# Mutating a minibinder against a Desulfarculus nucleotidyl transferase domain

The target was the polymerase nucleotidyl transferase domain-containing protein from Desulfarculus sp.

Target sequence: MSPQAVNSARAAQELAHRIAPVLRRFGVVRAGLFGSVARGEAGPASDVDLLVEYQPGRRLRLRDLVALHDEVERVAGRKAQVIEYRLLRERIRERVLAEQVPVL

Starting binder: NEEKREIKEALKILKFYEKEAKALLEKFKKSDKDSELAKAAERFFKKQFEIQKRKIKKGEGLDAEAILEQFQEAVKN

Structure prediction before any mutation:
């Protein structure tokens, strides 16, 4: 296993640990990292890409949606994009789900 | 070539959804809702669409429709 692969897996796991408590506070019951962080291709300025599933019946109000993104960015130290699993388009779904790193 | 054409088409679609998001924000502002929240939401959407633009140029973008749908649902709630 290359040093780069070990460092990338550790970096993604560390981000997941920082992010998970924030997601729980917003009623997230399942989450995964995807994108460059999950693939081990992230640089210092890379975005954090998250998939989330809220508890049944939970819909975030606008204030909560904005707050969730702000809090994730604060603990991750970088820009974040958070998308619900149910909204993944079919074209990218298989790739994104296959590469994801569990957060919750 | 075909890759550049696909990126251009994706950026056009993103621009359409960005315009739709801006229209929804304007309706939200007119409803006498919290003006601080409206400002925060505007900054949030600008950031989300800038992230999408960078990803589309790299061939990795999410569907801008999903971003708008999350916003629409949050505003309705």
């Amino acid at each position: 296993m290359s040093p780069q692969a070990v460092n990338s897996a550790r970096a993604a796991q560390e981000l997941a640990h920082r992010i998970a408590p924030v997601l729980r506070r917003f009623g997230v019951v399942r989450a995964g990292l995807f994108g460059s962080v999950a693939r081990g291709e992230a640089g210092p300025a890379s975005d954090v890409d998250l998939l989330v599933e809220y508890q049944p019946g939970r819909r975030l109000r606008l204030r909560d949606l904005v707050a969730l993104h702000d809090e994730v960015e604060r603990v991750a130290g970088r820009k974040a994009q958070v998308i619900e699993y149910r909204l993944l388009r079919e074209r990218i779904r298989e790739r994104v789900l296959a590469e994801q790193v569990p957060v919750l | 070539n075909e890759e550049k054409r696909e990126i251009k088409e994706a950026l056009k679609i993103l621009k359409f959804y960005e315009k739709e998001a801006k229209a929804l924000l304007e309706k939200f502002k007119k409803s006498d809702k919290d003006s601080e929240l409206a400002k925060a939401a505007e900054r949030f959407f600008k950031k989300q669409f800038e992230i999408q633009k960078r990803k589309i140029k790299k061939g990795e973008g999410l569907d801008a429709e999903a971003i708008l749908e999350q916003f629409q649902e949050a505003v309705k709630n």

All structures and binding effects described here were computed, not measured.

## The binder's loop and flanking helices

Trial 1 was E6->R + D63->Y + E65->Q. Binder E6 had no steady contact, while loop residue D63 and nearby E65 formed salt bridges with target R89. The modelled variant was seemingly a stronger binder and became the baseline. Y63 packed against target F34, Q81 and I83 and hydrogen-bonded to target D49 and Q81, plausibly outweighing the lost charge pairs.

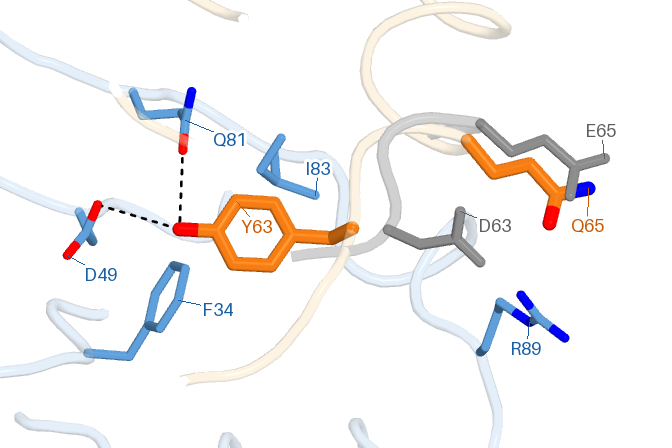
D63->Y + E65->Q near target F34, D49, Q81, I83 and R89, with old side chains gray, new ones orange and target residues blue. The close-ups each come from a single predicted structure, whose polar contacts are dashed; the description keeps to bonds found in a majority of the models.

Trial 2 was F44->H + Q48->T + Q70->L. In helix 2, F44 lay against target L65, V66 and H69, and Q48 hydrogen-bonded to target A80 and Q81. Q70, in helix 3, bonded to the target backbone at V82 and E84. The prediction was for a worse binder, so the baseline stood. H44 gained a bond to target D70 but left target L65, and the glutamines' bonds vanished, perhaps too much to lose together.

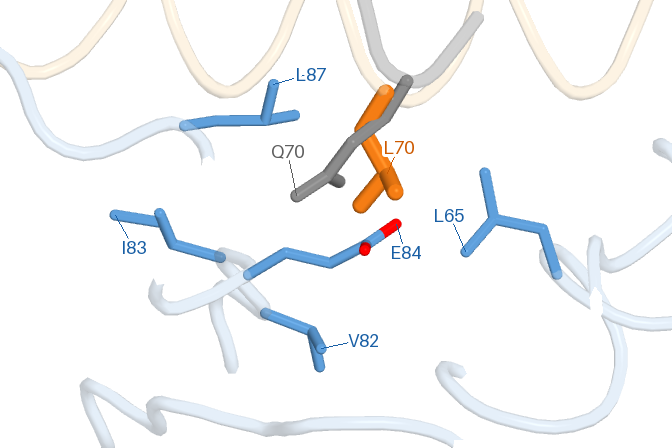
Q70->L beside target L65, V82, E84 and L87.

Trial 3 was L37->Y + E73->D + V75->L. Binder L37 rested on target L62 and R63, binder E73 paired with target R59 and R86, and V75 grazed target L62. The mutant was predicted to bind more loosely and was dropped. Y37 added a bond to target R63's backbone, but D73 lost target R59, probably because aspartate is shorter.

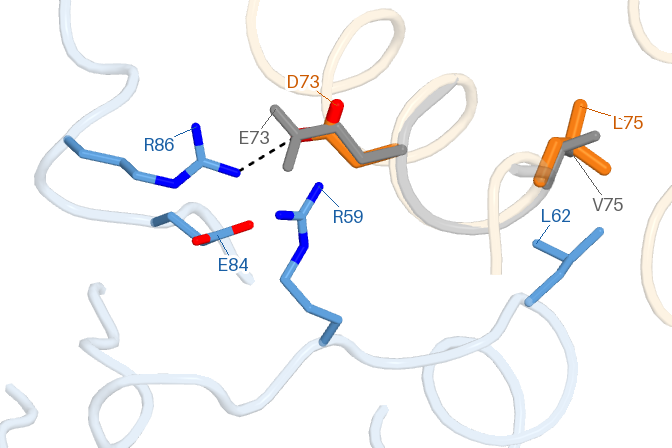
E73->D + V75->L near target R59, L62, E84 and R86.

Trial 4 was Q48->R + R54->A + A66->M + A74->G. Besides Q48, this altered R54, paired with target D47; A66, against target I83 and L87; and A74, which packed on target L62 and bonded to it backbone to backbone. The model suggested a weaker binder, which was discarded. R48 gained a salt bridge to target E73 and M66 reached further, but A54 lost its partner and G74 its packing. Glycine can also destabilize helices.

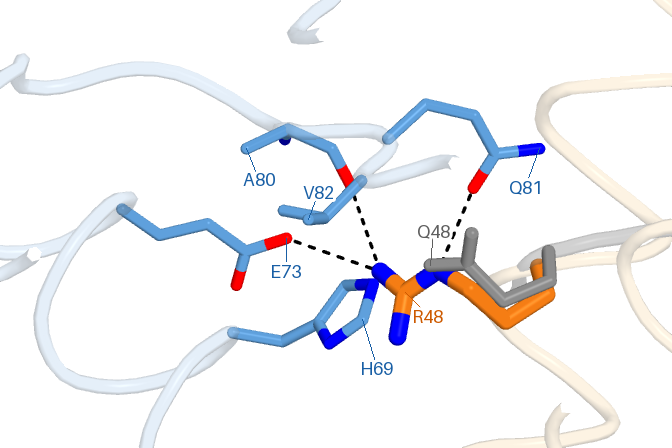
Q48->R beside target H69, E73, A80 and Q81.

## Around the target strand from A80 to E84

Trial 5 was K55->L + L62->N + E69->I + Q70->A. K55 paired with target D49, binder L62 brushed target I92, and E69 and Q70 leaned on target L87. The computed change was probably neutral, leaving the baseline in place. I69 kept its packing, while the K55 salt bridge and Q70's backbone bonds disappeared, so neither seemed indispensable.

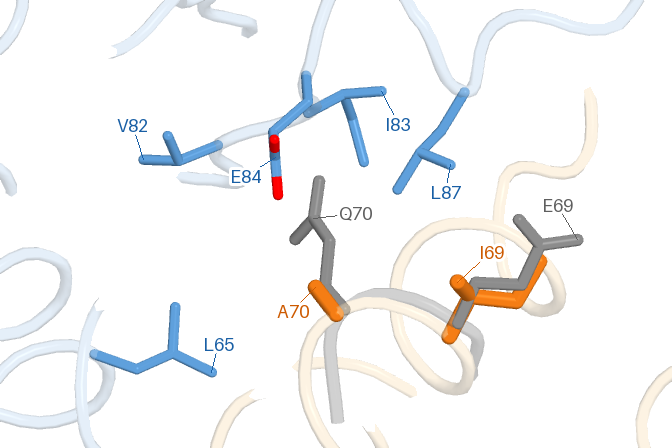
Q70->A + E69->I near target V82, E84 and L87.

Trial 6 was K55->L + Y63->F + A64->S. K55 and Y63 shared target D49 as a partner, and A64 had no steady contact. Binding was predicted to loosen, and the baseline stayed. F63 packed on target F34, I83, L88 and I92 but lacked a hydroxyl. Since trial 5 tolerated K55->L, losing all bonding to target D49 may have been the cost.

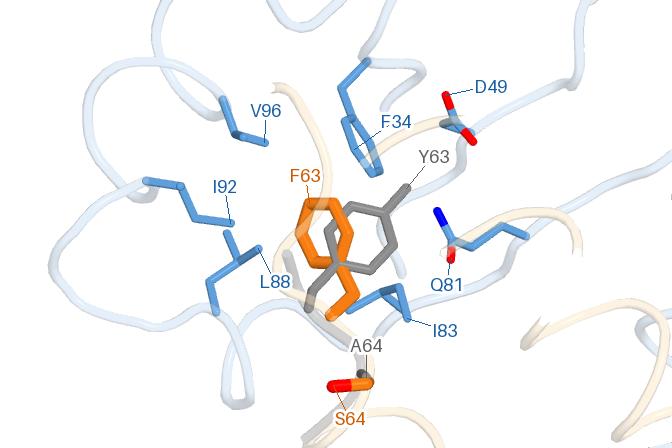
Y63->F + A64->S near target F34, D49, I83 and I92.

Trial 7 was K47->A + Q48->D + K55->R + A66->S. K47 paired with target E73, and the others met target Q81, D49 and L87, respectively. The modelled variant was a far weaker binder and was dropped. R55 kept its salt bridge and S66 bonded to target L87's backbone, but A47 and D48 hardly reached the target, likely leaving helix 2 poorly anchored.

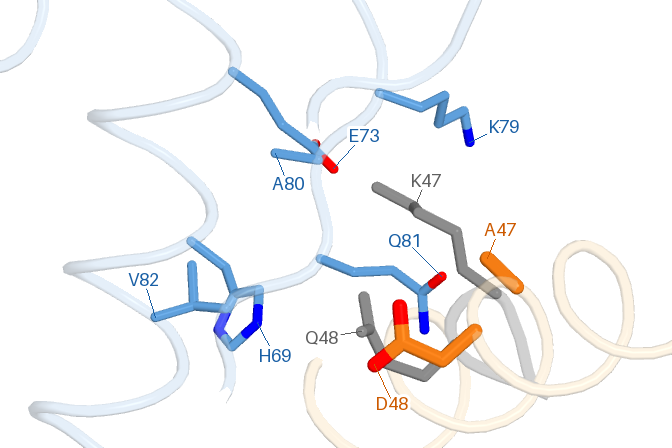
Q48->D + K47->A near target E73, K79, A80 and Q81.

Trial 8 was A41->Q + L62->K + A66->Q. A41 sat against target L62, binder L62 skimmed target I92, and A66 met target I83 and L87. The prediction was much worse, so nothing was kept. K62 approached the like-charged target R95, and binder F28 and L37 lost target L62, suggesting that the longer Q41 disturbed that hydrophobic cluster.

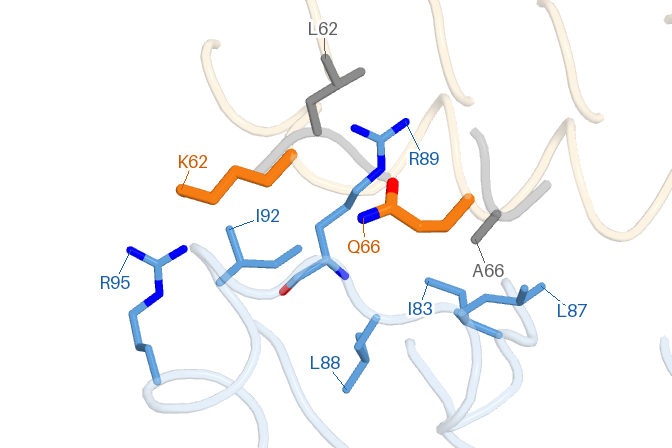
A66->Q + L62->K near target L87, R89, I92 and R95.

Trial 9 was Q52->M + K55->H + Q70->F + A74->S. Q52 grazed target Q81, K55 paired with target D49, and Q70 and A74 bonded to target backbone. The mutant was expected to bind far more loosely and was discarded. H55 lost the salt bridge, and F70 lay across target L60, R61, L62 and L65. Because alanine had been tolerated at 70, crowding seemed likelier than missing bonds.

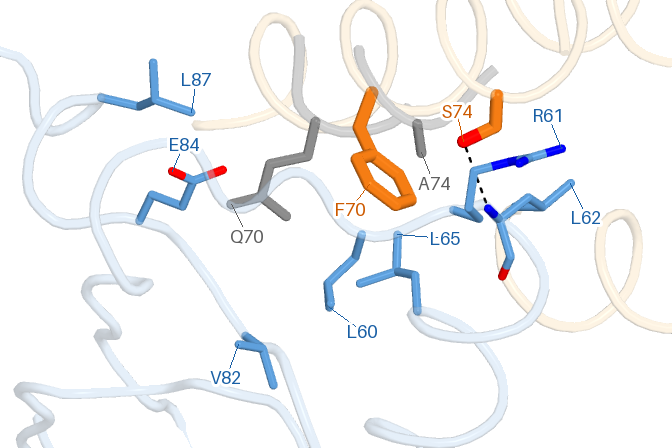
Q70->F + A74->S near target L60, R61, L62 and L65.

Trial 10 was F45->Y + Q52->R + R54->I + A66->T. F45 and Q52 lightly touched target L62 and Q81, respectively, while R54 held target D47 and A66 faced target I83 and L87. The modelled binder was seemingly weaker, and the baseline remained. T66 packed like alanine and R52 bonded to target Q81, but Q48 and Y63 lost their bonds there. Losing target D47 may also have hurt.

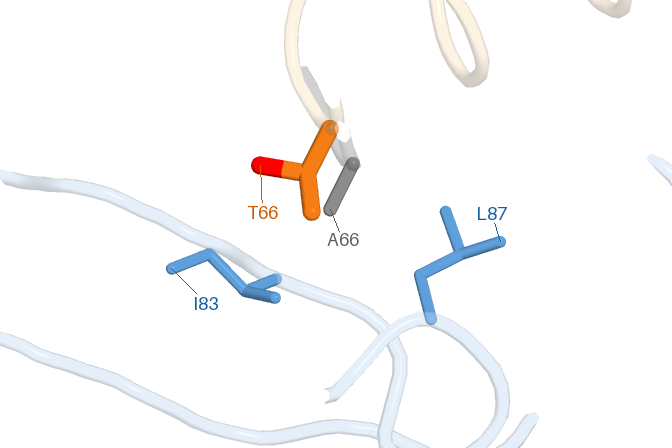
A66->T beside target I83 and L87.

Trial 11 was F45->M + Q48->L + E69->L + F71->S. F45 and F71 touched target L62, Q48 bonded to target A80 and Q81, and E69 lay on target L87. The prediction was essentially unchanged, and so was the baseline. L48 and L69 still packed on target Q81 and L87, respectively, suggesting that packing could stand in for Q48's bonds.

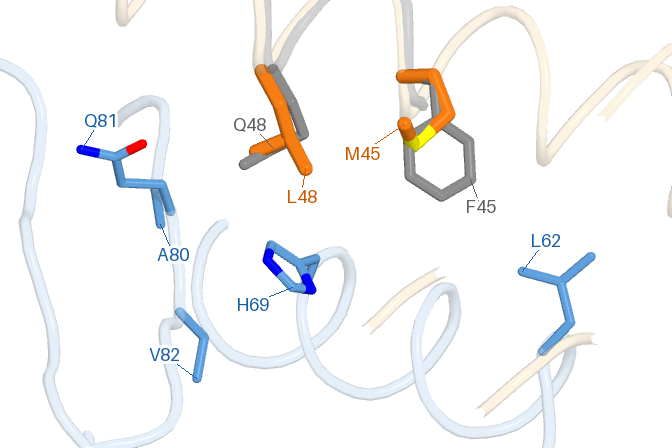
Q48->L + F45->M near target L62, A80 and Q81.

Trial 12 was Q48->M + Q70->I + A74->Y + N77->K. Each old residue bonded to target backbone, terminal N77 at target R59 and L60. Predicted binding became far looser, and the variant was dropped. Those bonds all vanished, and K77 had no steady contact. Y74 spread over target L60, R61, L62 and L65, its bulk perhaps displacing the end of helix 3.

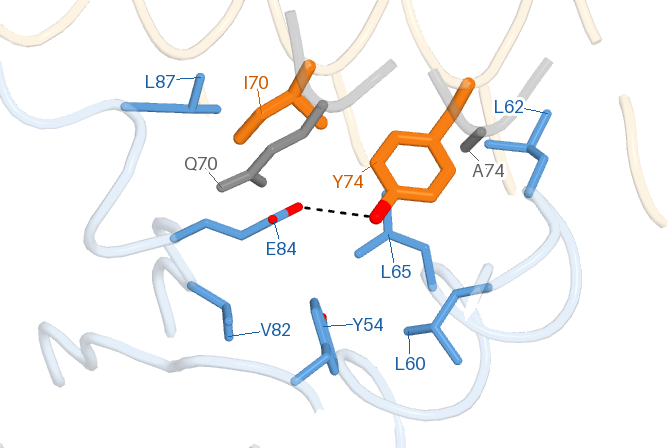
A74->Y + Q70->I near target L60, L62, L65 and E84.

## The target's patches at L62 and I83

Trial 13 was L37->D + Y63->D + I67->A. L37 covered target L62 and R63, Y63 packed on target F34, Q81 and I83, and I67 grazed the last two. The model indicated a far weaker binder, which was not kept. D37 paired with target R63, but binder D34 lost that pairing, and D63 made only glancing contacts. Stripping hydrophobic cover from both patches together probably hurt.

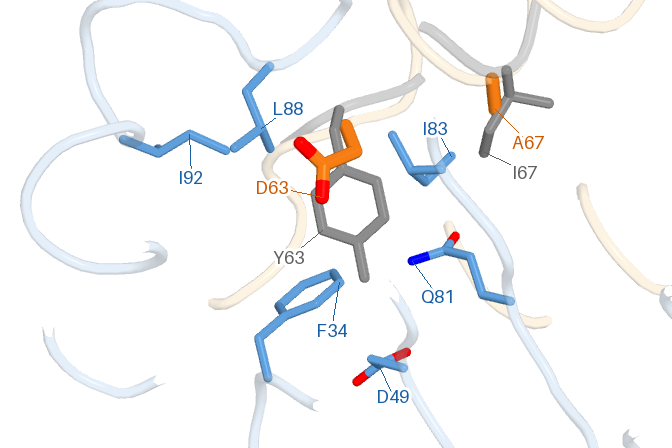
Y63->D + I67->A near target F34, Q81 and I83.

Trial 14 was L37->K + I51->M + R54->K + A66->R. L37 and A66 lay on these same patches, I51 on target D47 and Q81, and R54 paired with target D47. The prediction was worse, so the baseline stood. M51 packed more widely, but K54 lost the salt bridge. K37 and R66 neared target R63 and R89, respectively, where repulsion was likely.

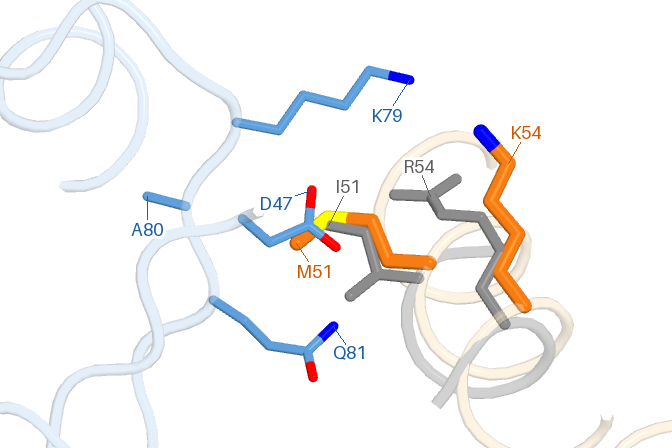
I51->M + R54->K near target D47, K79, A80 and Q81.

Trial 15 was A66->D + E69->Y + F71->W. In helix 3, A66 and E69 rested on target L87, and F71 on target L62. Binding was predicted to loosen greatly, and the variant was discarded. Y69 and W71 made little or no contact, and D66 placed a charge against target I83 and L87, probably a costly place to shed water.

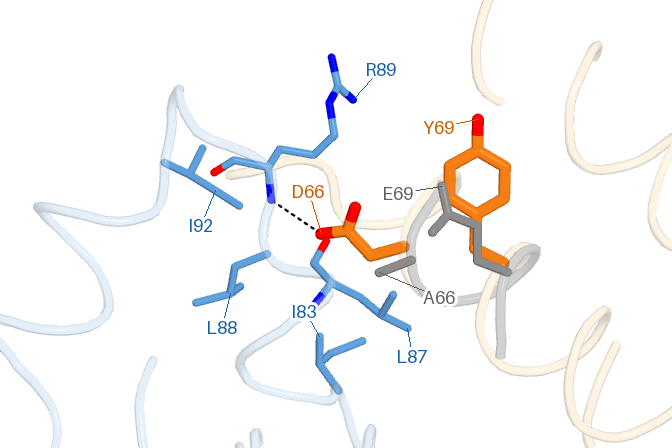
A66->D + E69->Y near target I83, L87 and R89.

Trial 16 was F28->W + D32->T + L62->N + K76->N. F28, in helix 1, packed on target L62, binder L62 brushed target I92, and the others had no steady contact. The modelled variant was seemingly stronger and became the baseline. W28 still met target L62, and Y63 now lay on target F34, I83, I92 and V96 without its hydrogen bonds. The larger W28 ring may have helped, but the contacts gave no clear explanation.

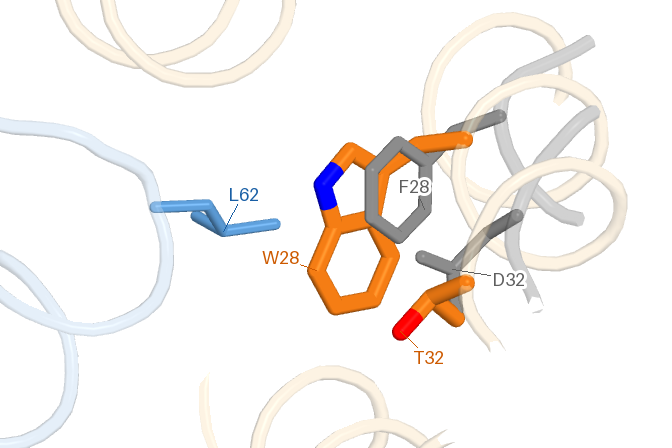
F28->W + D32->T near target L62.

Trial 17 was F44->Y + Q65->I + Q70->N + V75->K. F44 and V75 touched target L62, Q65 bonded to target R89, and Q70 to target backbone. The prediction was much worse than the new baseline, which stayed. Y44 left target L62, I65 and N70 lost their bonds, and N77 released target R59. These losses may have added up.

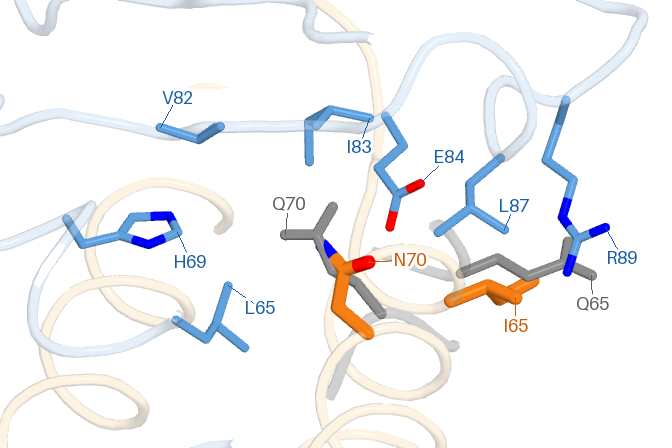
Q70->N + Q65->I near target V82, E84, L87 and R89.

Trial 18 was L25->V + L37->I + Y63->Q + A74->K. L25 grazed target L62, L37 lay on target R63, Y63 covered the I83 patch, and A74 sat against target L62. The mutant was predicted to bind far more loosely and was dropped. Q63 kept only light contacts. K74 paired with target E84 but neared target R86, and may have crowded the helix end.

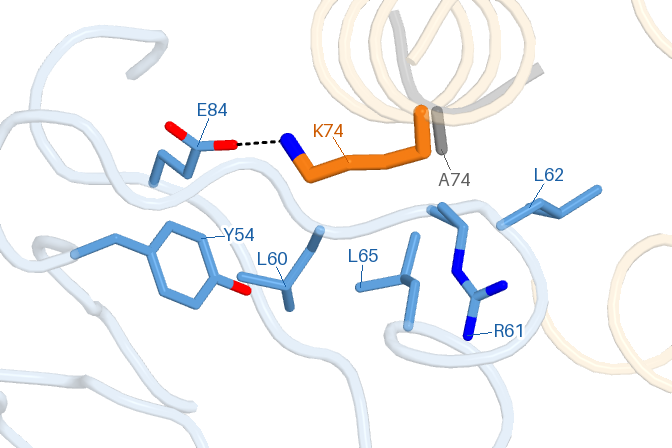
A74->K beside target L60, R61, L62 and E84.

Trial 19 was W28->F + Y63->D + Q65->K + I67->L. W28 packed on target L62, Y63 on the I83 patch and I67 on target Q81, while Q65 bonded to target R89. Modelled binding was seemingly no different, so the baseline remained. K65 lost contact, but D63 paired with target R89 and L67 reached target I83. Unlike A67 in trial 13, leucine may have compensated for the missing ring.

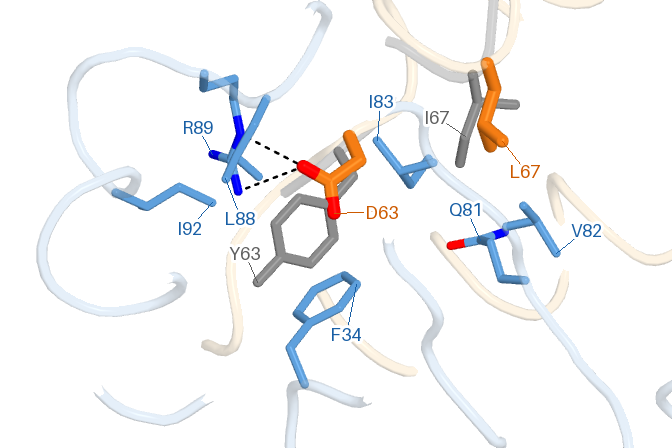
Y63->D + I67->L near target Q81, I83 and R89.

## What the target wanted

The best design came from trial 16 and carried E6->R + F28->W + D32->T + L62->N + D63->Y + E65->Q + K76->N. It was predicted to bind far better than the start, with a confidently modelled interface.

Final binder: NEEKRRIKEALKILKFYEKEAKALLEKWKKSTKDSELAKAAERFFKKQFEIQKRKIKKGEGNYAQAILEQFQEAVNN

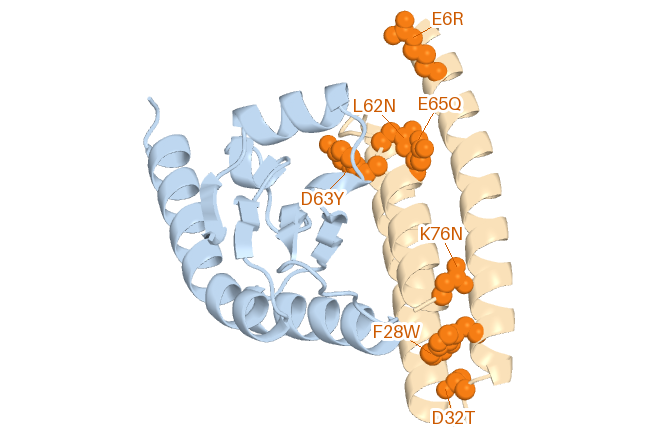
The final complex, with the target pale blue, the binder pale orange and mutated side chains as orange spheres.

No mutation was tested alone, so each preference was an inference. The predictions favored hydrophobic binder residues at 28, 37 and 44 along target L62 to H69, and cover for target I83 from Y63 or possibly L67. They favored alanine at 66 and 74, since every variant replacing either fared worse.

Among polar contacts, they favored keeping binder K47, R54 and E73 paired with target E73, D47 and R86, respectively, and N77 on the target backbone. Glutamine suited 48 and 70, although L48 and A70 appeared in neutral variants. The predictions disfavored bulk at 70 or 74, charge at 37 or 66, and added positive charge near the target's arginines.